A histidine on a helix, flanked by a leucine and a glutamate, marks this site on the LexA repressor DNA-binding domain-containing protein from Eubacteriales. The binder is an antibody Fv, numbered sequentially along each chain.

Target: MSDGRLSKKELAVVTGIVGFLHENGFPPTVRELCGLLGYSSTSTVHRYLKRLSENGVISYEPTKPRTLVFHGFID

Starting antibody: VH: QVQLQESGGGLVQPRGSLKLSCAASGFTFSYFRMNWVRQAPGKGLEWVARISSKFANYATYYADSVRDRFTISRDDSQSMLYLQMNNLKTEDTGIYYCVRLYKWGFESYWGQGTTLTVSS VL: DIQLTQSPSSLAVSAGEKVTMNCKSSQNLLDSILRINFLAWYRQKPGQSPKLLIYWGSFRASGVPDRFTGSGSGTDFTLTISSVQAEDLAVYYCKQDYGLPTFGGGTKLEIK

Predicted complex (target, then binder):
Amino acid sequence: MSDGRLSKKELAVVTGIVGFLHENGFPPTVRELCGLLGYSSTSTVHRYLKRLSENGVISYEPTKPRTLVFHGFID
Amino acid sequence: QVQLQESGGGLVQPRGSLKLSCAASGFTFSYFRMNWVRQAPGKGLEWVARISSKFANYATYYADSVRDRFTISRDDSQSMLYLQMNNLKTEDTGIYYCVRLYKWGFESYWGQGTTLTVSS
Amino acid sequence: DIQLTQSPSSLAVSAGEKVTMNCKSSQNLLDSILRINFLAWYRQKPGQSPKLLIYWGSFRASGVPDRFTGSGSGTDFTLTISSVQAEDLAVYYCKQDYGLPTFGGGTKLEIK
């Protein structure tokens, strides 16, 4: 079980989502997050999104694009 | 690994023109909005212009002090940012930075700057 | 057009002392939906390009030491350096990006 804090990697993912939302008015796709964050594989971003969703920081529908919602920081 | 390198500064007479360039590397350039920020000698920072990412259809924005005189543009295939400056004034003198400003969790990256001097 | 007013314009302290500087915005920088303040702090050392210290009002950028703390919300923001070191000699700028970006006038920090 996580200690309830966002890791550096999780914070980076959150900041990418929030930044894209604010700039564009719609959430990014997972592939776009990969490019924004500099990851070569979407599987890495999917892992972080799953953990963030389990902690209530975000929600999304994994099979539908642009469904990310930011709910706020745990800390 | 992210790098921004400005070029094209120089000495120009009032009402002259000059084009600045910025070479970018180390990130997916087309995904990020880009900015020019300037700093007059001994003065503070002044945002000059922004061009949005492909996601916002490359919309452009300008500070009032440069509107209609400056044109920001980009070439995503070459990862280049440009600033065309026309009808230059002495108050345009300063260091011009190519900047990926901090926005919503992205790290802020600044070039080393290129100097424009507008003097008669 | 959102104006940022920084105070003081300059100050001098001894190494190890606590420093506080302020940034006041003409408009509320807290986004009501995201609940995030669109305010950042930058440090510009002599002869160098600015470097990001704090984003979203209170979040430390990567690699920034714990002695730097951002606080405040809405229109009033504070940068605190808990124990100033010699390398902290710089001008500090706040910047907002709620609207089109604007910078404060800067606070020059000198070390005695």
């Amino acid at each position: 079980m996580s200690d309830g804090r966002l890791s550096k990697k999780e914070l980076a993912v959150v900041t990418g989502i929030v930044g894209f939302l604010h700039e564009n008015g719609f959430p990014p796709t997972v592939r776009e997050l990969c490019g924004l964050l500099g990851y070569s594989s979407t599987s890495t971003v999917h892992r972080y999104l799953k953990r963030l969703s389990e902690n209530g920081v975000i929600s999304y529908e994994p099979t539908k694009p642009r469904t990310l919602v930011f709910h706020g920081f745990i800390d | 690994q992210v790098q921004l390198q400005e070029s094209g500064g120089g000495l120009v007479q009032p009402r002259g023109s000059l084009k600045l360039s910025c070479a970018a590397s180390g990130f997916t350039f087309s995904y990020f909005r880009m900015n020019w920020v300037r700093q007059a000698p001994g003065k503070g920072l002044e945002w000059v212009a922004r061009i949005s990412s492909k996601f916002a259809n490359y919309a452009t924005y300008y500070a009032d002090s440069v509107r209609d005189r400056f044109t920001i543009s980009r070439d995503d295939s070459q990862s280049m940012l440009y600033l065309q400056m026309n009808n230059l004034k002495t108050e345009d003198t300063g260091i011009y930075y190519c900047v990926r400003l901090y926005k919503w969790g992205f790290e802020s990256y600044w070039g080393q700057g290129t100097t424009l001097t507008v003097s008669s | 057009d959102i104006q940022l007013t920084q105070s003081p314009s300059s100050l001098a302290v001894s190494a190890g002392e606590k420093v506080t500087m302020n940034c006041k915005s003409s408009q509320n920088l807290l986004d009501s939906i995201l609940r995030i303040n669109f305010l950042a702090w930058y440090r510009q050392k002599p002869g160098q390009s600015p470097k990001l210290l704090i984003y979203w009002g209170s979040f430390r950028a990567s690699g920034v030491p714990d002695r730097f703390t951002g606080s405040g919300s809405g229109t009033d923001f504070t940068l605190t350096i808990s124990s100033v070191q010699a390398e902290d000699l710089a001008v500090y700028y706040c910047k907002q990006d709620y609207g089109l970006p604007t910078f404060g006038g800067g606070t020059k920090l000198e070390i005695k």

That histidine, target His22, meets heavy Lys103 and light Leu34 and Phe38 in the starting design. The light chain also covers target Leu11, Thr15, Val18 and Phe73, while the heavy chain reaches target Phe20, Glu23, Glu32 and Leu36. All structures and binding changes here are computed by a model, not measured.

What does heavy F32L + heavy S52Y + light F38L do to the starting design? Heavy Phe32 rests on target Leu36, heavy Ser52 grazes target Glu23, and light Phe38 lies against target His22.

Prediction: The mutant is predicted to impair binding and is set aside. The model cannot place it reliably, so no contacts explain the loss.

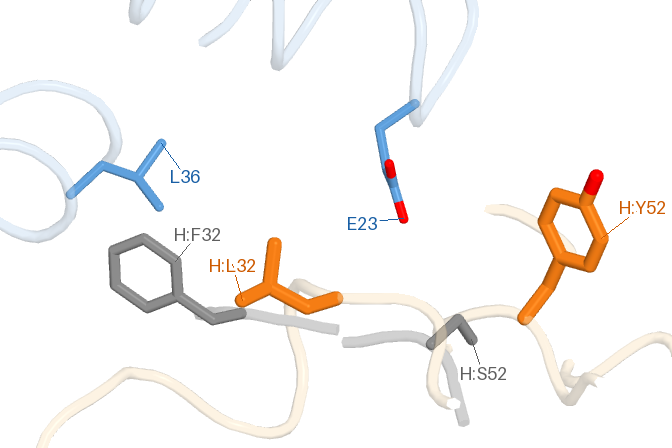
Heavy F32L + heavy S52Y near target Glu23 and Leu36, with old side chains gray, new ones orange and target residues blue. Only one of the repeated predictions is pictured each time, with dashes for its possible hydrogen bonds; the text follows the consensus of the predictions, so the two can differ.

How does heavy S53R + heavy G105S + light Y55D fare? Each original residue makes only faint contact: heavy Ser53 with target Glu23 and Asn24, heavy Gly105 with target Thr15, and light framework Tyr55 with target Leu11 and Thr15.

Prediction: Binding is predicted to be greatly impaired, and the starting design stays. No dependable complex emerges, but these positions may have little room for added bulk or charge.

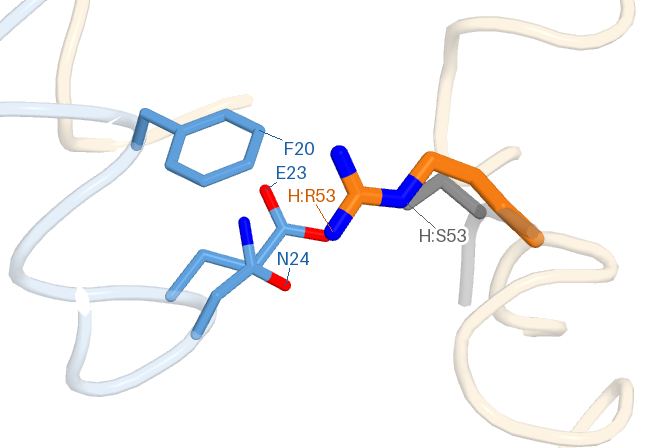
Heavy S53R laid onto the earlier design's pose, beside target Phe20, Glu23 and Asn24.

What about heavy A56R + heavy G105N + light L34F? Heavy Ala56 and Gly105 skim target Asn24 and Thr15, respectively, while light Leu34 in CDR-L1 sits on target Val18 and His22.

Prediction: This mutant is predicted to improve binding and becomes the current lead. Heavy Arg56 lies along target Glu23 and Asn24, hydrogen-bonding to the Glu23 backbone, while heavy Asn105 remains peripheral. Light Phe34 keeps the leucine's contacts and adds target Leu21 and Phe70. Fuller coverage of that hydrophobic patch may help, though no mutation can be credited alone.

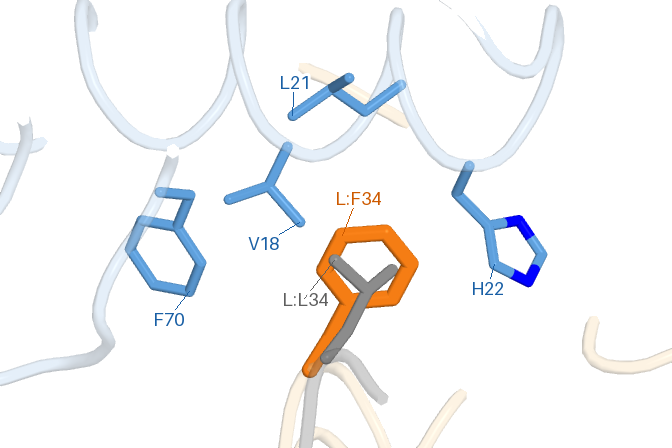
Light L34F with target Val18, Leu21, His22 and Phe70.

What follows from heavy R56Q + heavy Y102S? Heavy Arg56 in CDR-H2 contacts target Glu23 and Asn24, and heavy Tyr102 in CDR-H3 just reaches target Thr15.

Prediction: The pair is predicted to impair binding and is dropped. Heavy Gln56 keeps the backbone hydrogen bond and adds one to target Asn24, but loses the packing against Glu23. Heavy Ser102 makes no lasting contact. An extra hydrogen bond apparently does not repay the lost bulk or charge.

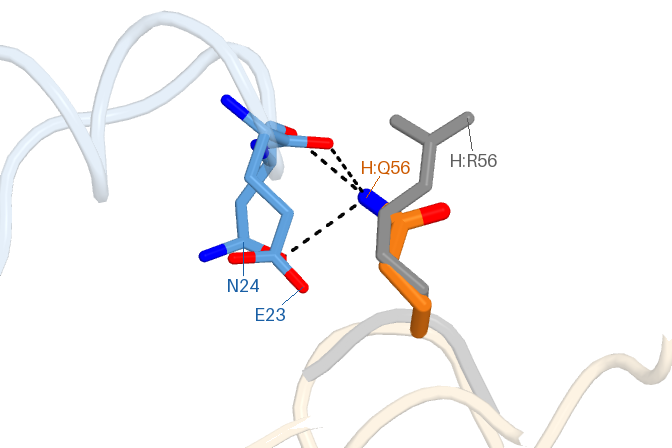
Heavy R56Q beside target Glu23 and Asn24.

How does the current lead respond to heavy R33D + light F34S? Heavy Arg33 in CDR-H1 forms a salt bridge with target Glu23, and light Phe34 covers target Val18, Leu21, His22 and Phe70.

Prediction: These mutations are predicted to impair binding severely, so neither is kept. The bound arrangement is uncertain. Aspartate could repel target Glu23, and serine is probably too small and polar to replace the ring.

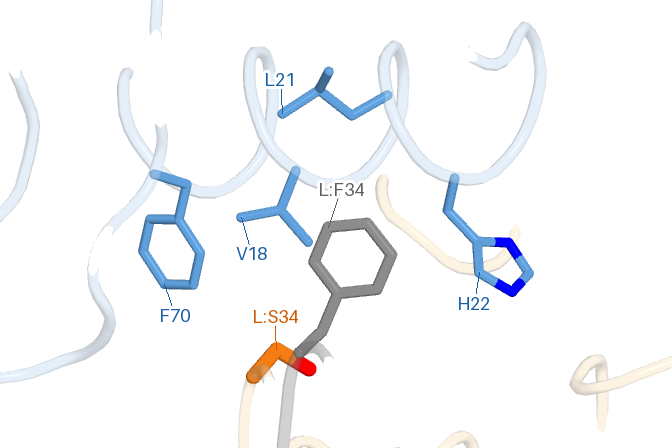
Light F34S superimposed on the earlier design's pose, with target Val18, Leu21, His22 and Phe70.

What happens with heavy W104L + light F38L? Heavy Trp104 in CDR-H3 touches target Gly16, Gly19, Phe20, Glu23 and Leu36, and its backbone hydrogen-bonds to target Thr15 and Gly16. Light Phe38 meets target His22.

Prediction: The two leucines are predicted to improve binding, and both enter the current lead. Heavy Leu104 retains only target Gly19 and Glu23, light Leu38 stays on target His22, and heavy Phe106 gains contact with target Thr15. The contacts do not readily explain the gain; perhaps smaller side chains let the loops settle better.

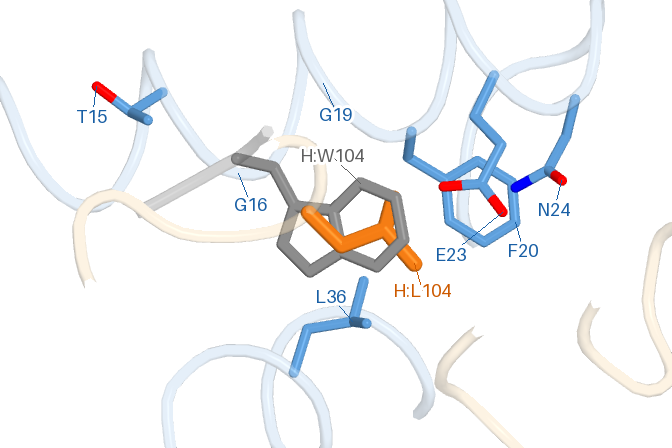
Heavy W104L among target Thr15, Gly16, Gly19, Phe20, Glu23 and Leu36.

Where does heavy R56N + light F59I take the design? Heavy Arg56 bonds to the backbone of target Glu23 and touches Asn24, while light Phe59 in CDR-L2 spans target Leu11 and Phe73.

Prediction: Impaired binding is predicted, and the current lead stands. Heavy Asn56 keeps only target Asn24, and light Ile59 only target Leu11. Both replacements seem to lack the reach of the originals.

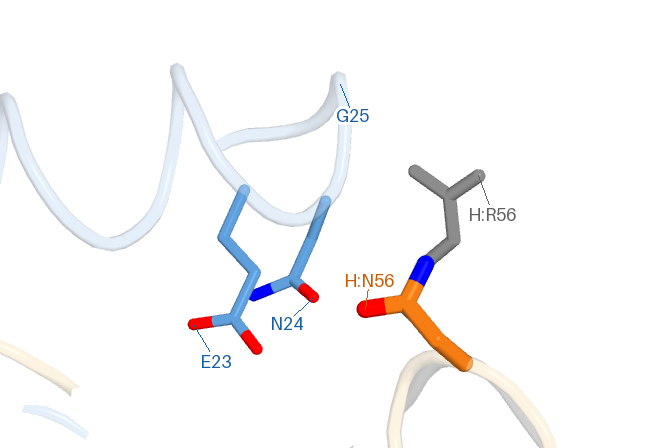
Heavy R56N near target Glu23, Asn24 and Gly25.

What is the effect of light D31N + light F34S? In CDR-L1, light Asp31 hydrogen-bonds to target His22, and light Phe34 lies across target Val18, Leu21, His22 and Phe70.

Prediction: The mutant is predicted to impair binding sharply and is discarded. Both new residues touch and hydrogen-bond to target His22, but the serine gives up target Val18, Leu21 and Phe70. Polar bonds to the histidine appear to be a poor substitute for burying its hydrophobic neighbors.

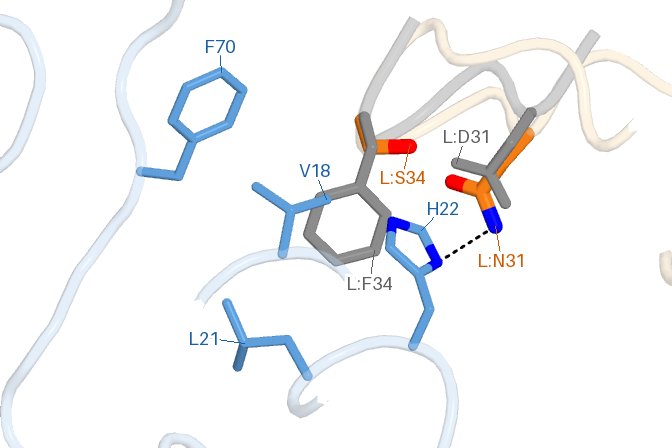
Light D31N + light F34S with target Val18, Leu21, His22 and Phe70.

How about heavy F32Y + heavy F106L + light F34Q? Heavy Phe32 contacts target Leu36, heavy Phe106 rests on target Ala12 and Thr15, and light Phe34 occupies the patch around target Leu21.

Prediction: Together they are predicted to impair binding greatly, and none is retained. Heavy Tyr32 adds a hydrogen bond to the backbone of target Leu36, but heavy Leu106 loses target Thr15 and light Gln34 holds only target Val18. Lost aromatic packing is a plausible cause.

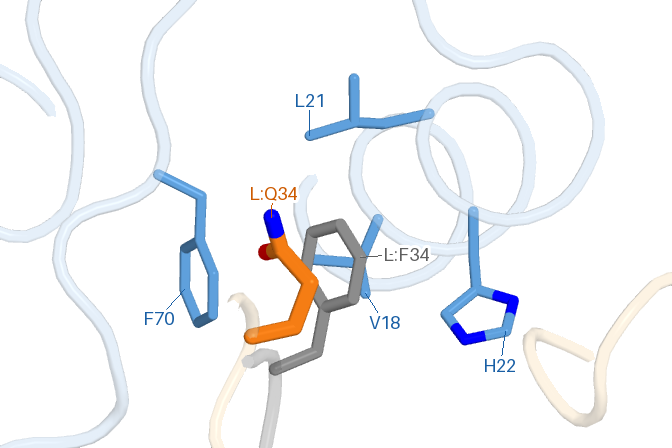
Light F34Q beside target Val18, Leu21, His22 and Phe70.

What does heavy Y31G do alone? This CDR-H1 tyrosine lies over target Glu32, Gly35 and Leu36.

Prediction: It is predicted to impair binding severely, so the tyrosine stays. The model finds no trustworthy placement for the mutant. Glycine probably removes a broad surface that fits against the target helix, and it may also loosen the loop.

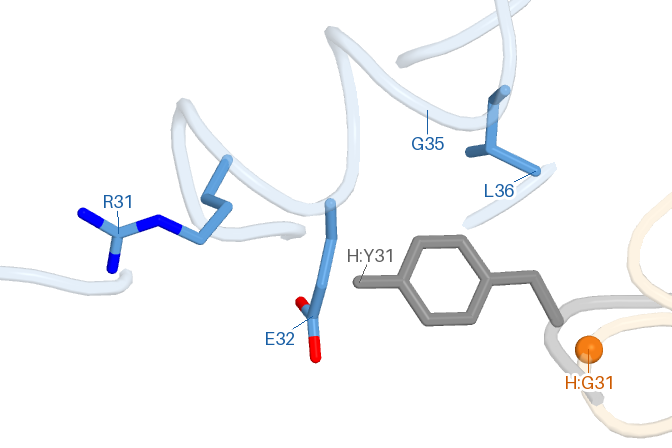
Heavy Y31G with target Arg31, Glu32, Gly35 and Leu36.

What comes of heavy F55Q + light L38T? Heavy Phe55 in CDR-H2 nestles among target Phe20, Asn24, Phe26 and Glu32, and light Leu38 touches target His22.

Prediction: Binding is predicted to be much impaired, leaving the current lead unchanged. There is no reliable structure to interpret, though a polar amide seems ill suited to a spot lined by phenylalanines.

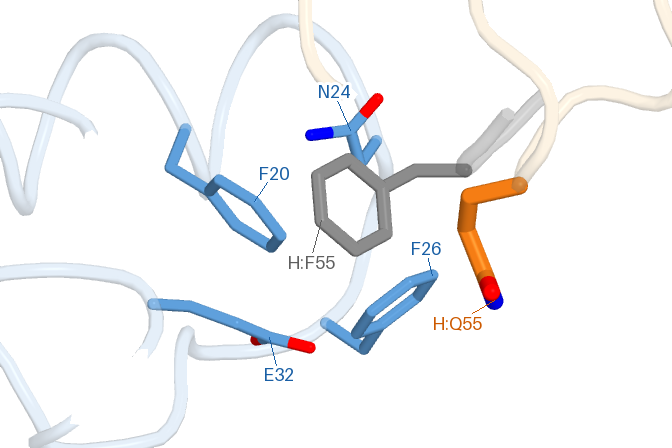
Heavy F55Q placed on the earlier design's pose, among target Phe20, Asn24, Phe26 and Glu32.

How does the site take heavy T28K + heavy S53R? Heavy Thr28 brushes target Gly35, and heavy Ser53 lightly touches target Glu23 and Asn24.

Prediction: This pair is predicted to impair binding strongly and is not adopted. Its position on the target is unresolved. Both mutants containing heavy S53R fare badly, which suggests that arginine crowds this position despite the nearby glutamate, although it is never tested alone.

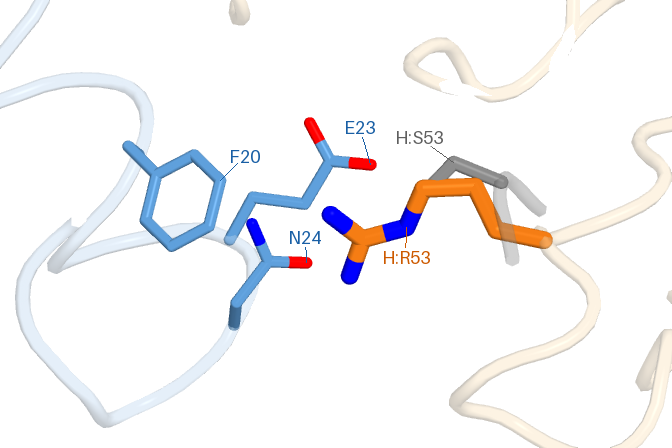
Heavy S53R overlaid on the earlier design's pose, near target Phe20, Glu23 and Asn24.

What results from light F34Y + light L38F + light F59S? Light Phe34 covers target Val18, Leu21, His22 and Phe70, light Leu38 also meets His22, and light Phe59 contacts target Leu11 and Phe73.

Prediction: The combination is predicted to impair binding greatly and is left behind. Light Tyr34 and Phe38 preserve their predecessors' contacts, whereas light Ser59 has no stable hold on the target. That points toward the lost ring at light position 59, without clearing the other mutations.

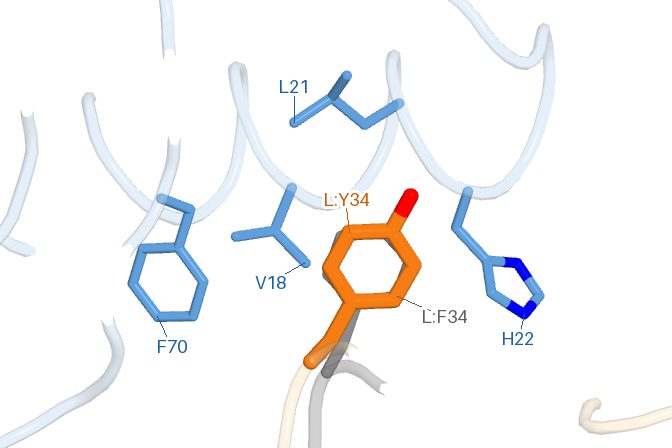
Light F34Y against target Val18, Leu21, His22 and Phe70.

What does heavy R33P bring? Heavy Arg33 both leans on target Glu23 and forms a salt bridge with it.

Prediction: Proline is predicted to improve binding and joins the current lead. It still touches target Glu23, but the salt bridge is gone, so contacts do not account for the gain. Proline may steady CDR-H1 beside heavy Tyr31 and Phe32, and salt bridges often contribute little once the cost of shedding water is paid.

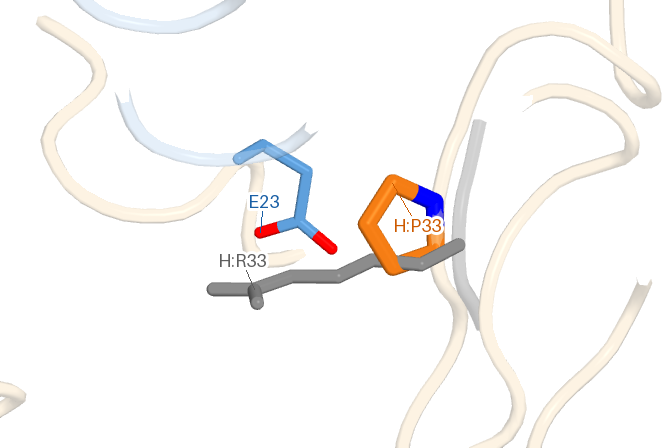
Heavy R33P next to target Glu23.

How does heavy F55L compare with the current lead? The ring of heavy Phe55 contacts target Phe20, Asn24, Phe26 and Glu32.

Prediction: Leucine is predicted to impair binding severely, and phenylalanine is retained. Heavy Leu55 keeps target Phe20, Asn24 and Phe26 but loses Glu32. Hydrophobicity alone seems insufficient here; the ring's reach and flat face probably matter.

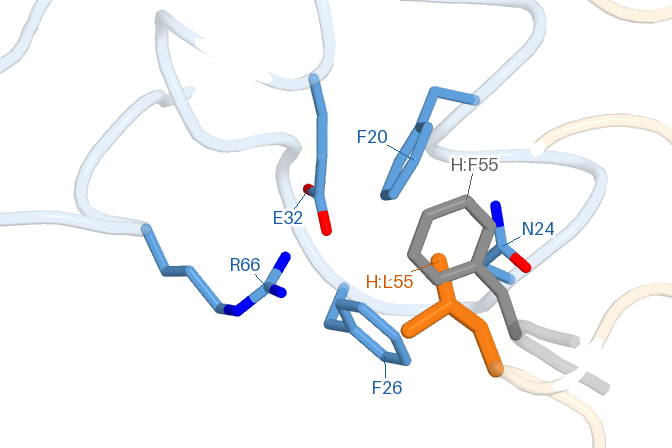
Heavy F55L with target Phe20, Asn24, Phe26, Glu32 and Arg66.

The best design overall carries heavy R33P + A56R + W104L + G105N and light L34F + F38L. These mutations are predicted to improve binding greatly over the start, and the interface is modelled with confidence.

Final antibody: VH: QVQLQESGGGLVQPRGSLKLSCAASGFTFSYFPMNWVRQAPGKGLEWVARISSKFRNYATYYADSVRDRFTISRDDSQSMLYLQMNNLKTEDTGIYYCVRLYKLNFESYWGQGTTLTVSS VL: DIQLTQSPSSLAVSAGEKVTMNCKSSQNLLDSIFRINLLAWYRQKPGQSPKLLIYWGSFRASGVPDRFTGSGSGTDFTLTISSVQAEDLAVYYCKQDYGLPTFGGGTKLEIK

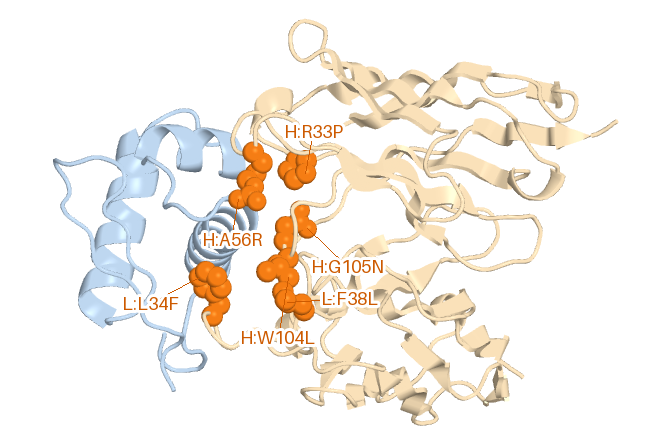
The whole final complex, with the target pale blue, the binder pale orange and side chains that differ from the start as orange spheres.

The predictions favor aromatic side chains spread across this site. The clearest cases, each tested alone, are heavy Tyr31 over target Glu32, Gly35 and Leu36, and heavy Phe55 beside target Phe20 and Phe26. Combined mutations also support light Phe34 on target Val18, Leu21 and Phe70, light Phe59 on target Leu11 and Phe73, and more tentatively heavy Phe106 on target Ala12 and Thr15.

Around target His22, they favor leucines at heavy 104 and light 38, taken as a pair. Near target Glu23 and Asn24, they prefer proline at heavy 33 to a salt-bridging arginine, and appear to favor a long arginine at heavy 56. They argue against arginine at heavy 53, shrinking the key rings, and trading hydrophobic coverage for extra hydrogen bonds.